# Recognition of a Tat Signal Domain Protein by a Helix-Strand Minibinder

The target is the twin-arginine translocation signal domain-containing protein from *Pacificispira spongiicola*.

Target sequence: MNTVTKTSTRRSILKGSAAALAGAALVSTTAKAATSDPHPVWLAELTAMRAEGKKQIEPIYRDLEKRFAGHRGTEDHIRACVAAVSPAAADFSNRHGARAAELERLILSTPAKTVAGIKAQVGMACDRSNNSSALYPSYDYWDVLRAVEASLAEMA

Starting binder sequence: MKKLYEAKLIMAGQGWDPYTMHRLIEEVIRAVNNEFGVKGPAKIKVRKLKNGNFLVTIRYEVDKEKEEVLEVLERYAKLLTDGPIKITIREV

Folding the sequences together gives this model.
């Protein structure tokens, strides 16, 4: 089950609609009411992309589990998994890897203006289900700490 | 009595993302458990390094000596890669 898809629903209610409301000094207040960051939307896309990768690969594992019923955890099963999974994983990474790296850069290089934005920056780095973002070295933990510090300064 | 080990593996994948490596390591652990005749619990972390290799960290609880665990783990983990593998293990 892909929890990321549920965060995508939030994307449709985020920033743009509130920002379209008014243009006066209260628009600054309305812009504060539209105080939505792009970070949760970017994180939702990144998470959905990783979930889609799981979705494309999971049937391969399920088929292998059937074919090797009673023989899981054997050399033959492991070799079969590698042979079946490697082409699919490589294809997915080739199609989506650059976008995933770009989303990581956007999340960290854009100061957040809301708690939700900061939660997205931290959540990307701390989410064990998305260790890919922490394991693809477009950033290190110092970059995350600096991004959060910059975001907190924007909110002060 | 069961001992808790932390094993760290550095190895190449075959164009995989960390989730794919994690799933394959789950099957390696199943094979290790099968060989030992146990259902030792394991916690797996996978991180992809800048050079494209993976750092896999496994915390594994089993009533076996460190050298036995290293030998069996290496044998099955080698099935995942065509390249060299580096494994270190310590009792936690």

Every structure and every binding effect described here was computed; none was measured.

## Helix 1 beside Arg72 and Gly73

As a variant of the parent sequence, here the starting binder, Glu27→Ala was predicted to be a much weaker binder of the target. Glu27 sits in the binder's first helix. In the parent sequence it formed a salt bridge with target Arg72, and it both hydrogen-bonded to and rested against target His77. With alanine, the model could no longer place the residue reliably against the target. The likely reason is charge: alanine has no carboxylate to pair with Arg72. The parent sequence was kept.

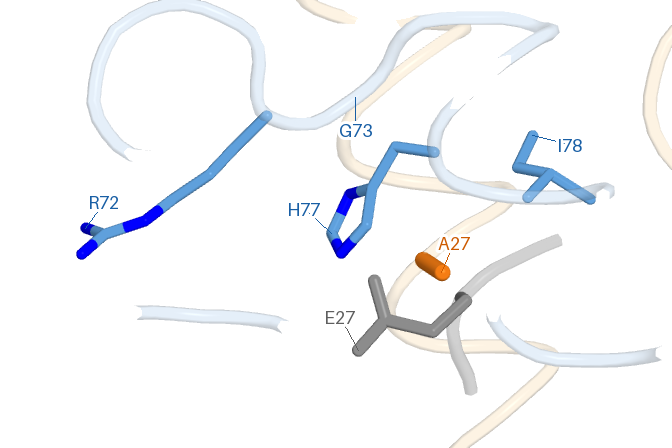
Close-up of binder Glu27→Ala beside target Arg72, Gly73, His77 and Ile78, with the old side chain in gray, the new one in orange and the target residues in blue. Dashes in these pictures mark polar contacts in a single prediction; the text follows the consensus of the predictions, so the two can differ.

Relative to the parent sequence, Asn34→His weakened the predicted association with the target. Asn34 lies further along the same helix, where its side chain hydrogen-bonded to the backbone of target Arg72 and Gly73. Histidine made neither bond and only grazed Gly73. Since histidine is also polar, its larger ring may have been what suited this spot poorly. The variant was set aside.

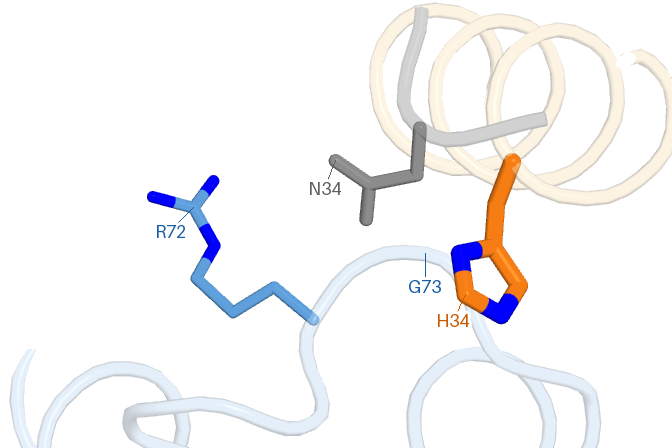
Close-up of binder Asn34→His beside target Arg72 and Gly73.

## The N-terminal loop and the face of helix 1

Following Asp17→Pro + His22→Lys, the modelled complex with the target was more stable. Residue 17 is in the loop just before helix 1. As aspartate it had only a slight touch on target Tyr136; as proline it lay against target Ala134 and Leu135. His22, in helix 1, had no lasting contact, and Lys22 merely brushed target Asn131. Trp16 lost its contact with target Ser86, and Pro18 its contact with Tyr136. Proline's nonpolar surface probably suited Ala134 and Leu135 better than a charged group, though the two mutations were not separated. This variant became the new parent sequence.

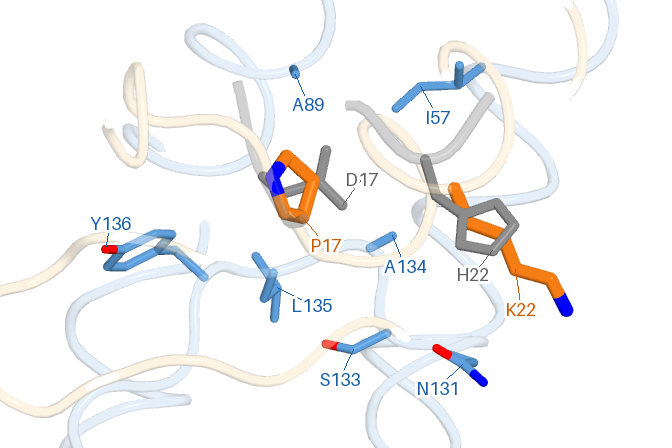
Close-up of binder Asp17→Pro + His22→Lys, with target Ile57, Ala89, Asn131, Ser133, Ala134, Leu135 and Tyr136.

With Leu24→Lys + Lys50→Gln, predicted binding went down sharply. Leu24, in helix 1, had covered target Cys81 and Val82. Lys50, in a loop, had paired with target Asp140, with target Arg146 nearby as a like charge. Neither replacement could be placed with confidence. A charged lysine is a poor match for the nonpolar surface Leu24 had covered, which may explain part of the loss, but the pair leaves each mutation's share unknown. The parent sequence stood.

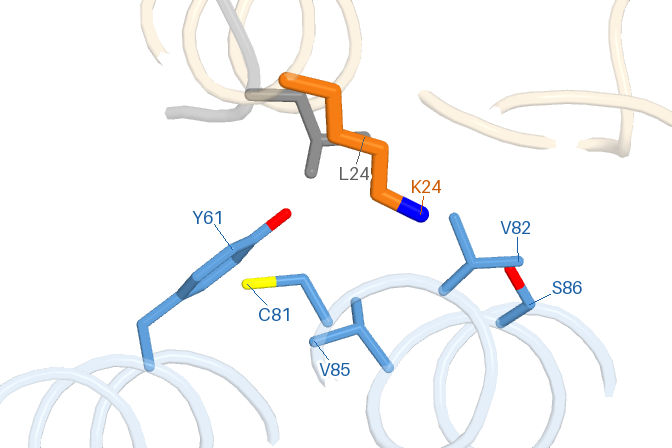
Close-up of binder Leu24→Lys, with target Tyr61, Cys81, Val82, Val85 and Ser86.

As a variant of the parent sequence, Gln14→Glu was predicted to be a stronger binder of the target. Residue 14 is in the N-terminal loop, and neither glutamine nor glutamate kept a steady contact with the target. The mutation added a negative charge, but the contacts offer no explanation for the gain. Glu14 was carried forward.

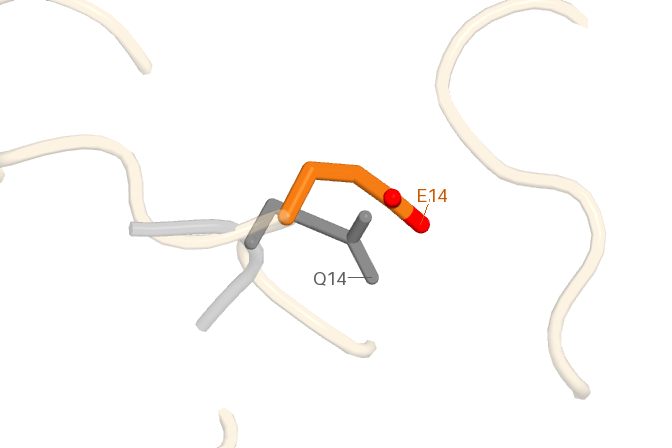
Close-up of binder Gln14→Glu, with no target residue near enough to be drawn.

Relative to the parent sequence, Pro17→Glu + Leu24→Ser greatly weakened the predicted association with the target. Glu17 left target Ala134 and Leu135 for Tyr136. Leu24 had covered target Cys81, Val82 and Val85; Ser24 instead hydrogen-bonded to target Tyr61. Elsewhere, Pro18 exchanged target Asn130 and Pro137 for Asn131 and Tyr136, while a Lys50 salt bridge to Asp140 appeared and one from Lys45 to Asp127 vanished. Serine is probably too small and polar to replace leucine's nonpolar cover, but Glu17 may have contributed as well. Both mutations were dropped.

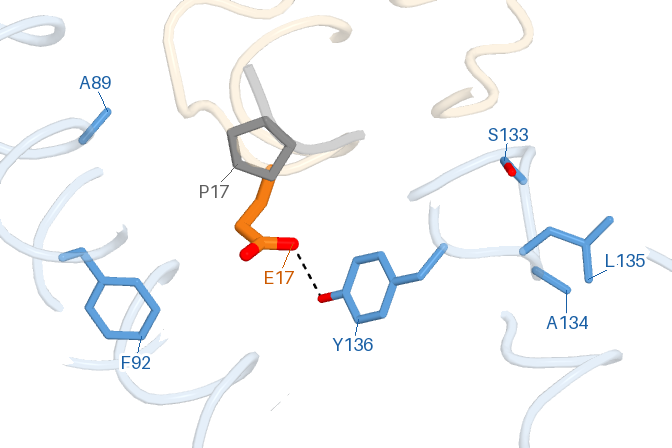
Close-up of binder Pro17→Glu, with target Ala89, Phe92, Ser133, Ala134, Leu135 and Tyr136.

## From the loop to strand 2 and the outlying surface

Following Pro17→Asp + Lys48→Arg + Lys66→Pro, the modelled complex with the target was far less stable. Asp17 still lay against target Ala134 and Leu135, and it added Ser133 and a hydrogen bond to the backbone of Ala134. On strand 2, Lys48 had touched target Tyr136 and Pro137 and hydrogen-bonded to the backbone of Pro137 and Tyr139; Arg48 kept only Tyr136. Residue 66, in helix 2, had no steady target contact in either form. Nearby, Pro18 lost Asn130, Leu24 lost Val85, and Tyr19 lost its backbone pairing with Ser133. Proline often disrupts helices, so Pro66 may have done harm without touching the target, but the three effects cannot be told apart. The parent sequence remained.

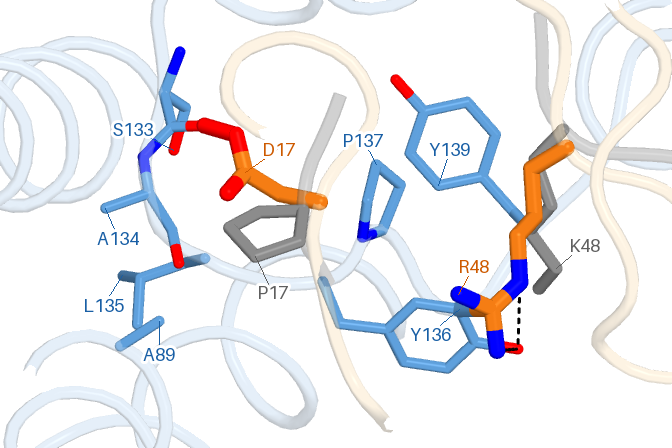
Close-up of binder Pro17→Asp + Lys48→Arg, with target Ala89, Ser133, Ala134, Leu135, Tyr136, Pro137 and Tyr139.

With Gly83→Asp, predicted binding went up. This loop residue lies away from the interface and had no steady target contact as glycine or as aspartate. As with Glu14, an acidic residue was introduced outside the contact surface, and the contacts do not show why it helped. Asp83 joined the parent sequence.

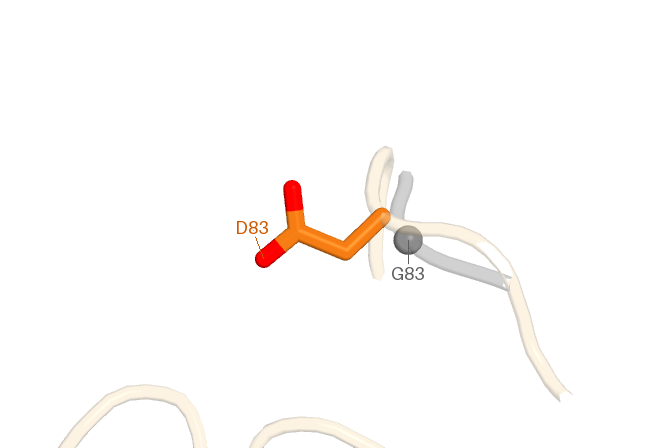
Close-up of binder Gly83→Asp, with no target residue near enough to be drawn.

As a variant of the parent sequence, Trp16→Ile was predicted to be a much weaker binder of the target. Trp16, in the loop before helix 1, had rested on target Val82 and hydrogen-bonded to target Ser86. Ile16 held no steady contact. The neighboring prolines shifted too: Pro17 lost Leu135, while Pro18 gave up Asn130 and Pro137 and gained Tyr136. In this background, losing the large aromatic side chain may have cost contact surface. Trp16 was retained.

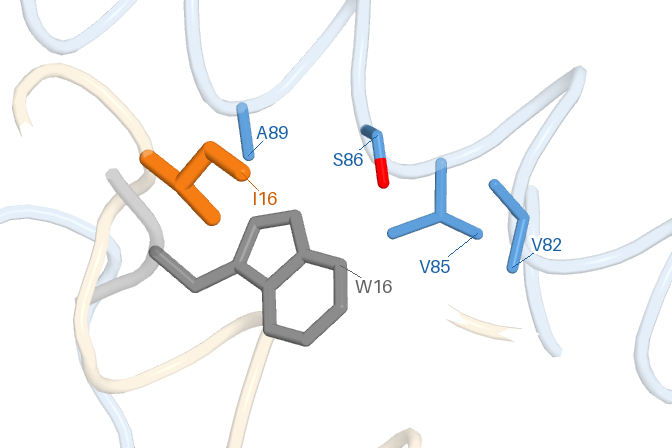
Close-up of binder Trp16→Ile, with target Val82, Val85, Ser86 and Ala89.

Relative to the parent sequence, Ile44→Val did not noticeably alter the predicted association with the target. Residue 44 is on strand 2, and both side chains just brushed target Asn131. Isoleucine and valine are both nonpolar and close in size, so a small effect is unsurprising. The parent sequence kept Ile44.

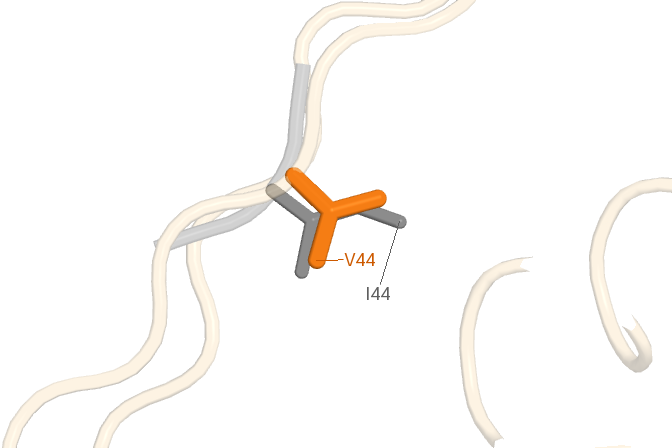
Close-up of binder Ile44→Val, with no target residue near enough to be drawn.

## Charge and size along helix 1

Following Arg23→Met + Asn34→Trp, the modelled complex with the target was far less stable. Arg23 had formed a salt bridge with target Glu58 and lain against Tyr61; Asn34 had hydrogen-bonded to the backbone of Arg72 and Gly73. The model gave no dependable position for either new side chain. Methionine has no charge to offer Glu58, a probable part of the loss, but the bulky Trp34 arrived at the same time. Neither mutation was kept.

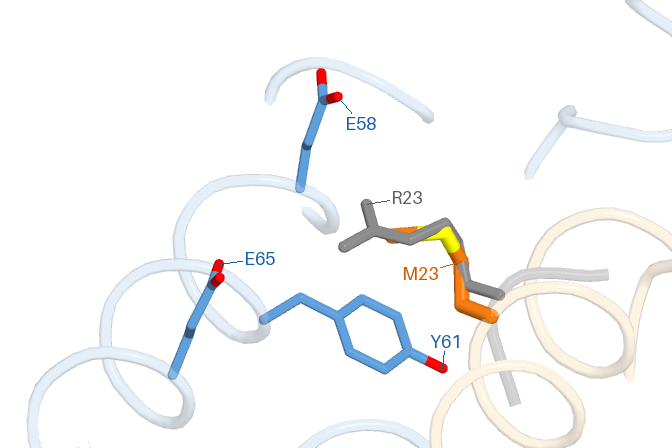
Close-up of binder Arg23→Met, with target Glu58, Tyr61 and Glu65.

With Trp16→Ile + Arg30→Tyr + Arg75→Lys, predicted binding went up. Ile16 gave up Trp16's contacts with target Val82 and Ser86 and only skimmed Tyr136. In helix 1, Arg30 had lain along target Arg72 and Gly73 despite the like charge of Arg72; Tyr30 rested on Arg72 alone. Residue 75, in helix 2, had no steady contact before or after. Several neighboring contacts also disappeared: Leu24 with Val85, the Glu27 hydrogen bond to His77, and the Asn34 hydrogen bond to the backbone of Gly73. The contacts therefore do not explain the gain, nor why Ile16 was acceptable here after faring so badly alone. All three mutations entered the parent sequence.

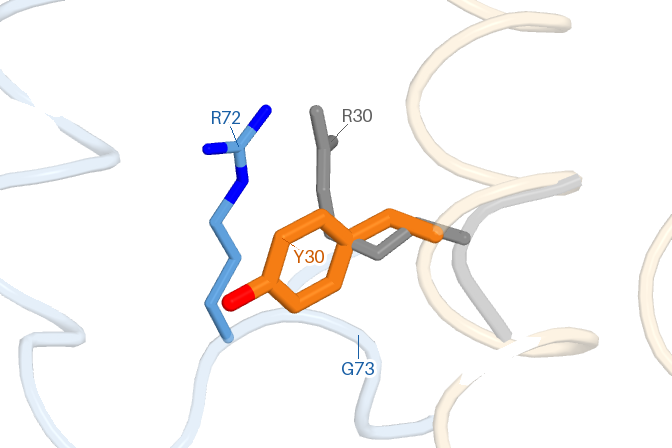
Close-up of binder Arg30→Tyr, with target Arg72 and Gly73.

As a variant of the parent sequence, Asn34→Ser was predicted to be about as effective a binder of the target. Asn34 now hydrogen-bonded only to the backbone of Arg72, and Ser34 lost even that, with no steady contact in its place. The bond apparently contributed little in this background. Serine is small, unlike the histidine tried earlier, which fits the idea that bulk matters here. Asn34 stayed.

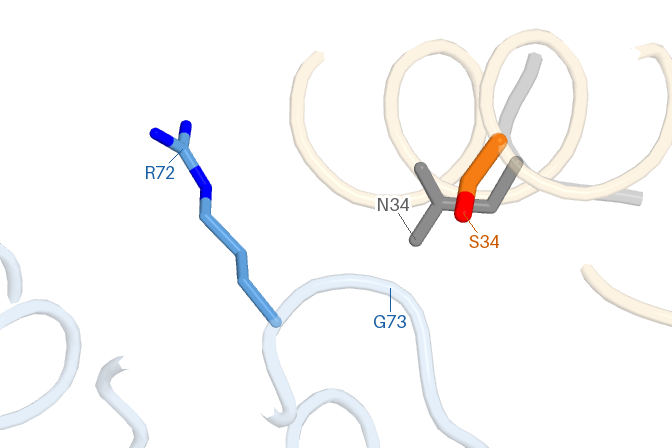
Close-up of binder Asn34→Ser, with target Arg72 and Gly73.

## The loop and strand around Ser133 to Tyr136

Relative to the parent sequence, Pro17→Val + Lys50→Arg greatly weakened the predicted association with the target. Pro17 had touched target Ala89, Ala134 and Leu135; Val17 kept the last two but lost Ala89. Arg50 gained salt bridges with target Asp140 and Asp143, though it also came near the like charge of Arg146. Pro18 lost Asn130, and Lys45 lost its contact and salt bridge with Asp127. The new charge pairs did not make up for whatever was lost, and the contacts do not show which mutation was responsible. The parent sequence was unchanged.

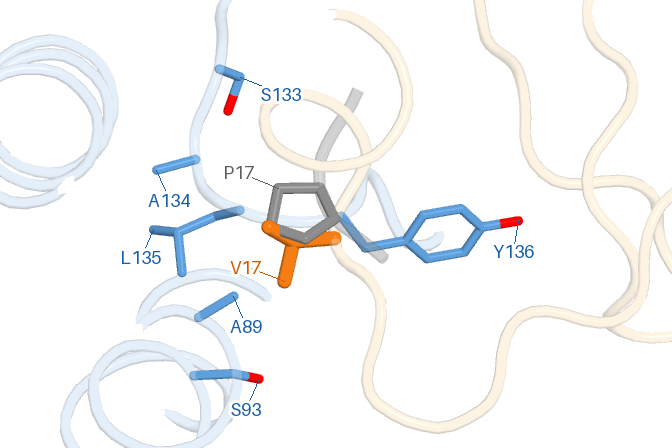
Close-up of binder Pro17→Val, with target Ala89, Ser93, Ser133, Ala134, Leu135 and Tyr136.

Following Tyr19→Phe + Asn34→Phe + Val46→Trp, the modelled complex with the target was far less stable. Phe19 still lay against target Lys54, Ser132 and Ser133, and added Ile57, but the hydrogen bond to Glu58 and the backbone pairing with Ser133 were gone. Phe34 pressed on Gly73 in place of a hydrogen bond to the backbone of Arg72. On strand 2, residue 46 lost its backbone hydrogen bonds to Asn130 and Asn131, and Trp46 rested on Asn131. Pro17 and Pro18 shifted as well. Phenylalanine lacks the hydroxyl group of tyrosine, which may have contributed, but the three mutations cannot be ranked. None was adopted.

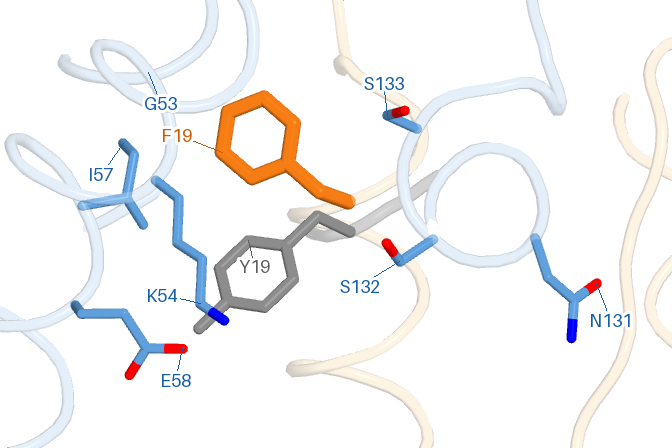
Close-up of binder Tyr19→Phe, with target Gly53, Lys54, Ile57, Glu58, Asn131, Ser132 and Ser133.

## Position 30 and helix 2

With Tyr30→Arg, predicted binding stayed about where it was. Arg30 again lay along target Arg72 and Gly73, bringing back the like charge near Arg72. Glu27 regained its hydrogen bond to His77 and added one to the backbone of Gly73, to which Asn34 also bonded once more. These gains may have offset the unfavorable charge. Tyr30 was kept.

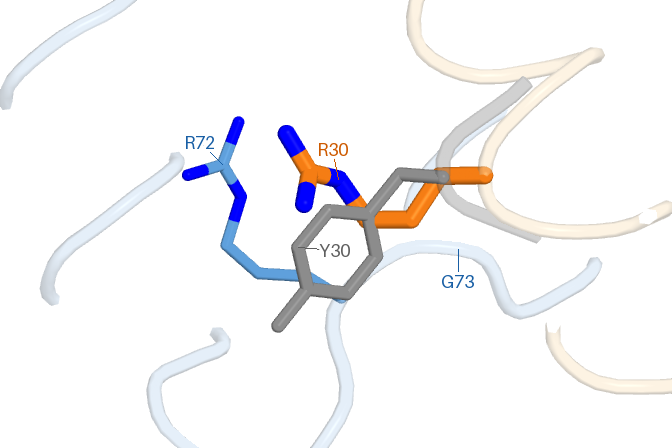
Close-up of binder Tyr30→Arg, with target Arg72 and Gly73.

As a variant of the parent sequence, Leu80→Ala was predicted to be a much weaker binder of the target. Leu80, in helix 2, only skimmed target Ile78 and Val82, and Ala80 did the same. The contacts thus do not account for so large a drop; the loss of nonpolar bulk is one possible cause. Leu80 was retained.

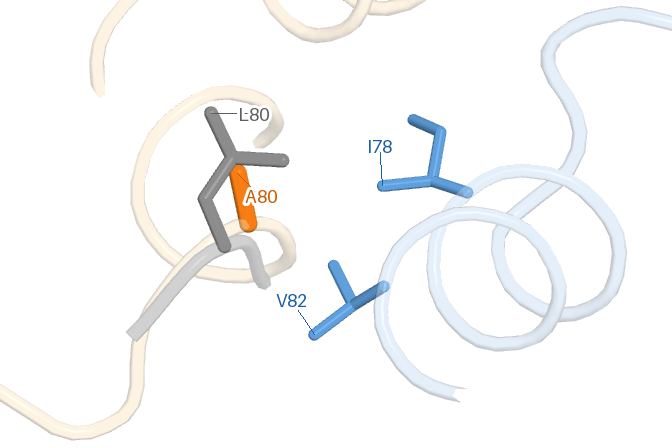
Close-up of binder Leu80→Ala, with target Ile78 and Val82.

## The complete complex

The best design overall was the variant that brought in Ile16, Tyr30 and Lys75, which also carried Glu14, Pro17, Lys22 and Asp83. It was predicted to bind far better than the starting sequence.

Best binder sequence: MKKLYEAKLIMAGEGIPPYTMKRLIEEVIYAVNNEFGVKGPAKIKVRKLKNGNFLVTIRYEVDKEKEEVLEVLEKYAKLLTDDPIKITIREV

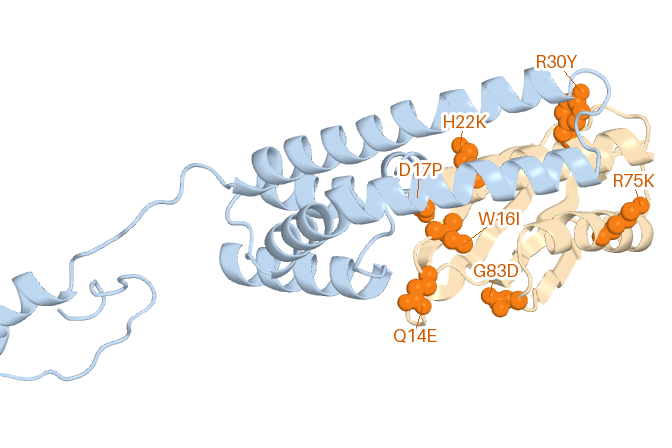
The whole complex, with the target in pale blue, the binder in pale orange and the side chains that differ from the starting design shown as orange spheres.

## What this target wants from a binder

The predictions favor a first helix whose charges complement the target. Position 27 needs an acid facing Arg72 and His77; this is the clearest lesson, because alanine was tested alone. Position 23 appears to need a positive charge for Glu58, although its only replacement came with a second mutation.

Position 24 seems to need a nonpolar side chain over Cys81 and Val82, since lysine and serine both appeared in much weaker variants, each with a companion. Position 17 seems to favor proline near Ala134 and Leu135; glutamate, aspartate and valine all fared badly there, but never alone. Leucine is favored at position 80, where alanine failed by itself.

Position 34 favors a small polar residue. Serine matched asparagine, histidine was worse, and tryptophan and phenylalanine appeared only in much weaker combinations. Position 30 accepts tyrosine or arginine, and position 44 accepts isoleucine or valine. Position 16 depends on context, so isoleucine there should not be judged apart from its surroundings.

The predictions advise against removing the acid at 27, placing bulk at 34, or trimming Leu80. They also favor acids at positions 14 and 83, for reasons the contacts do not reveal.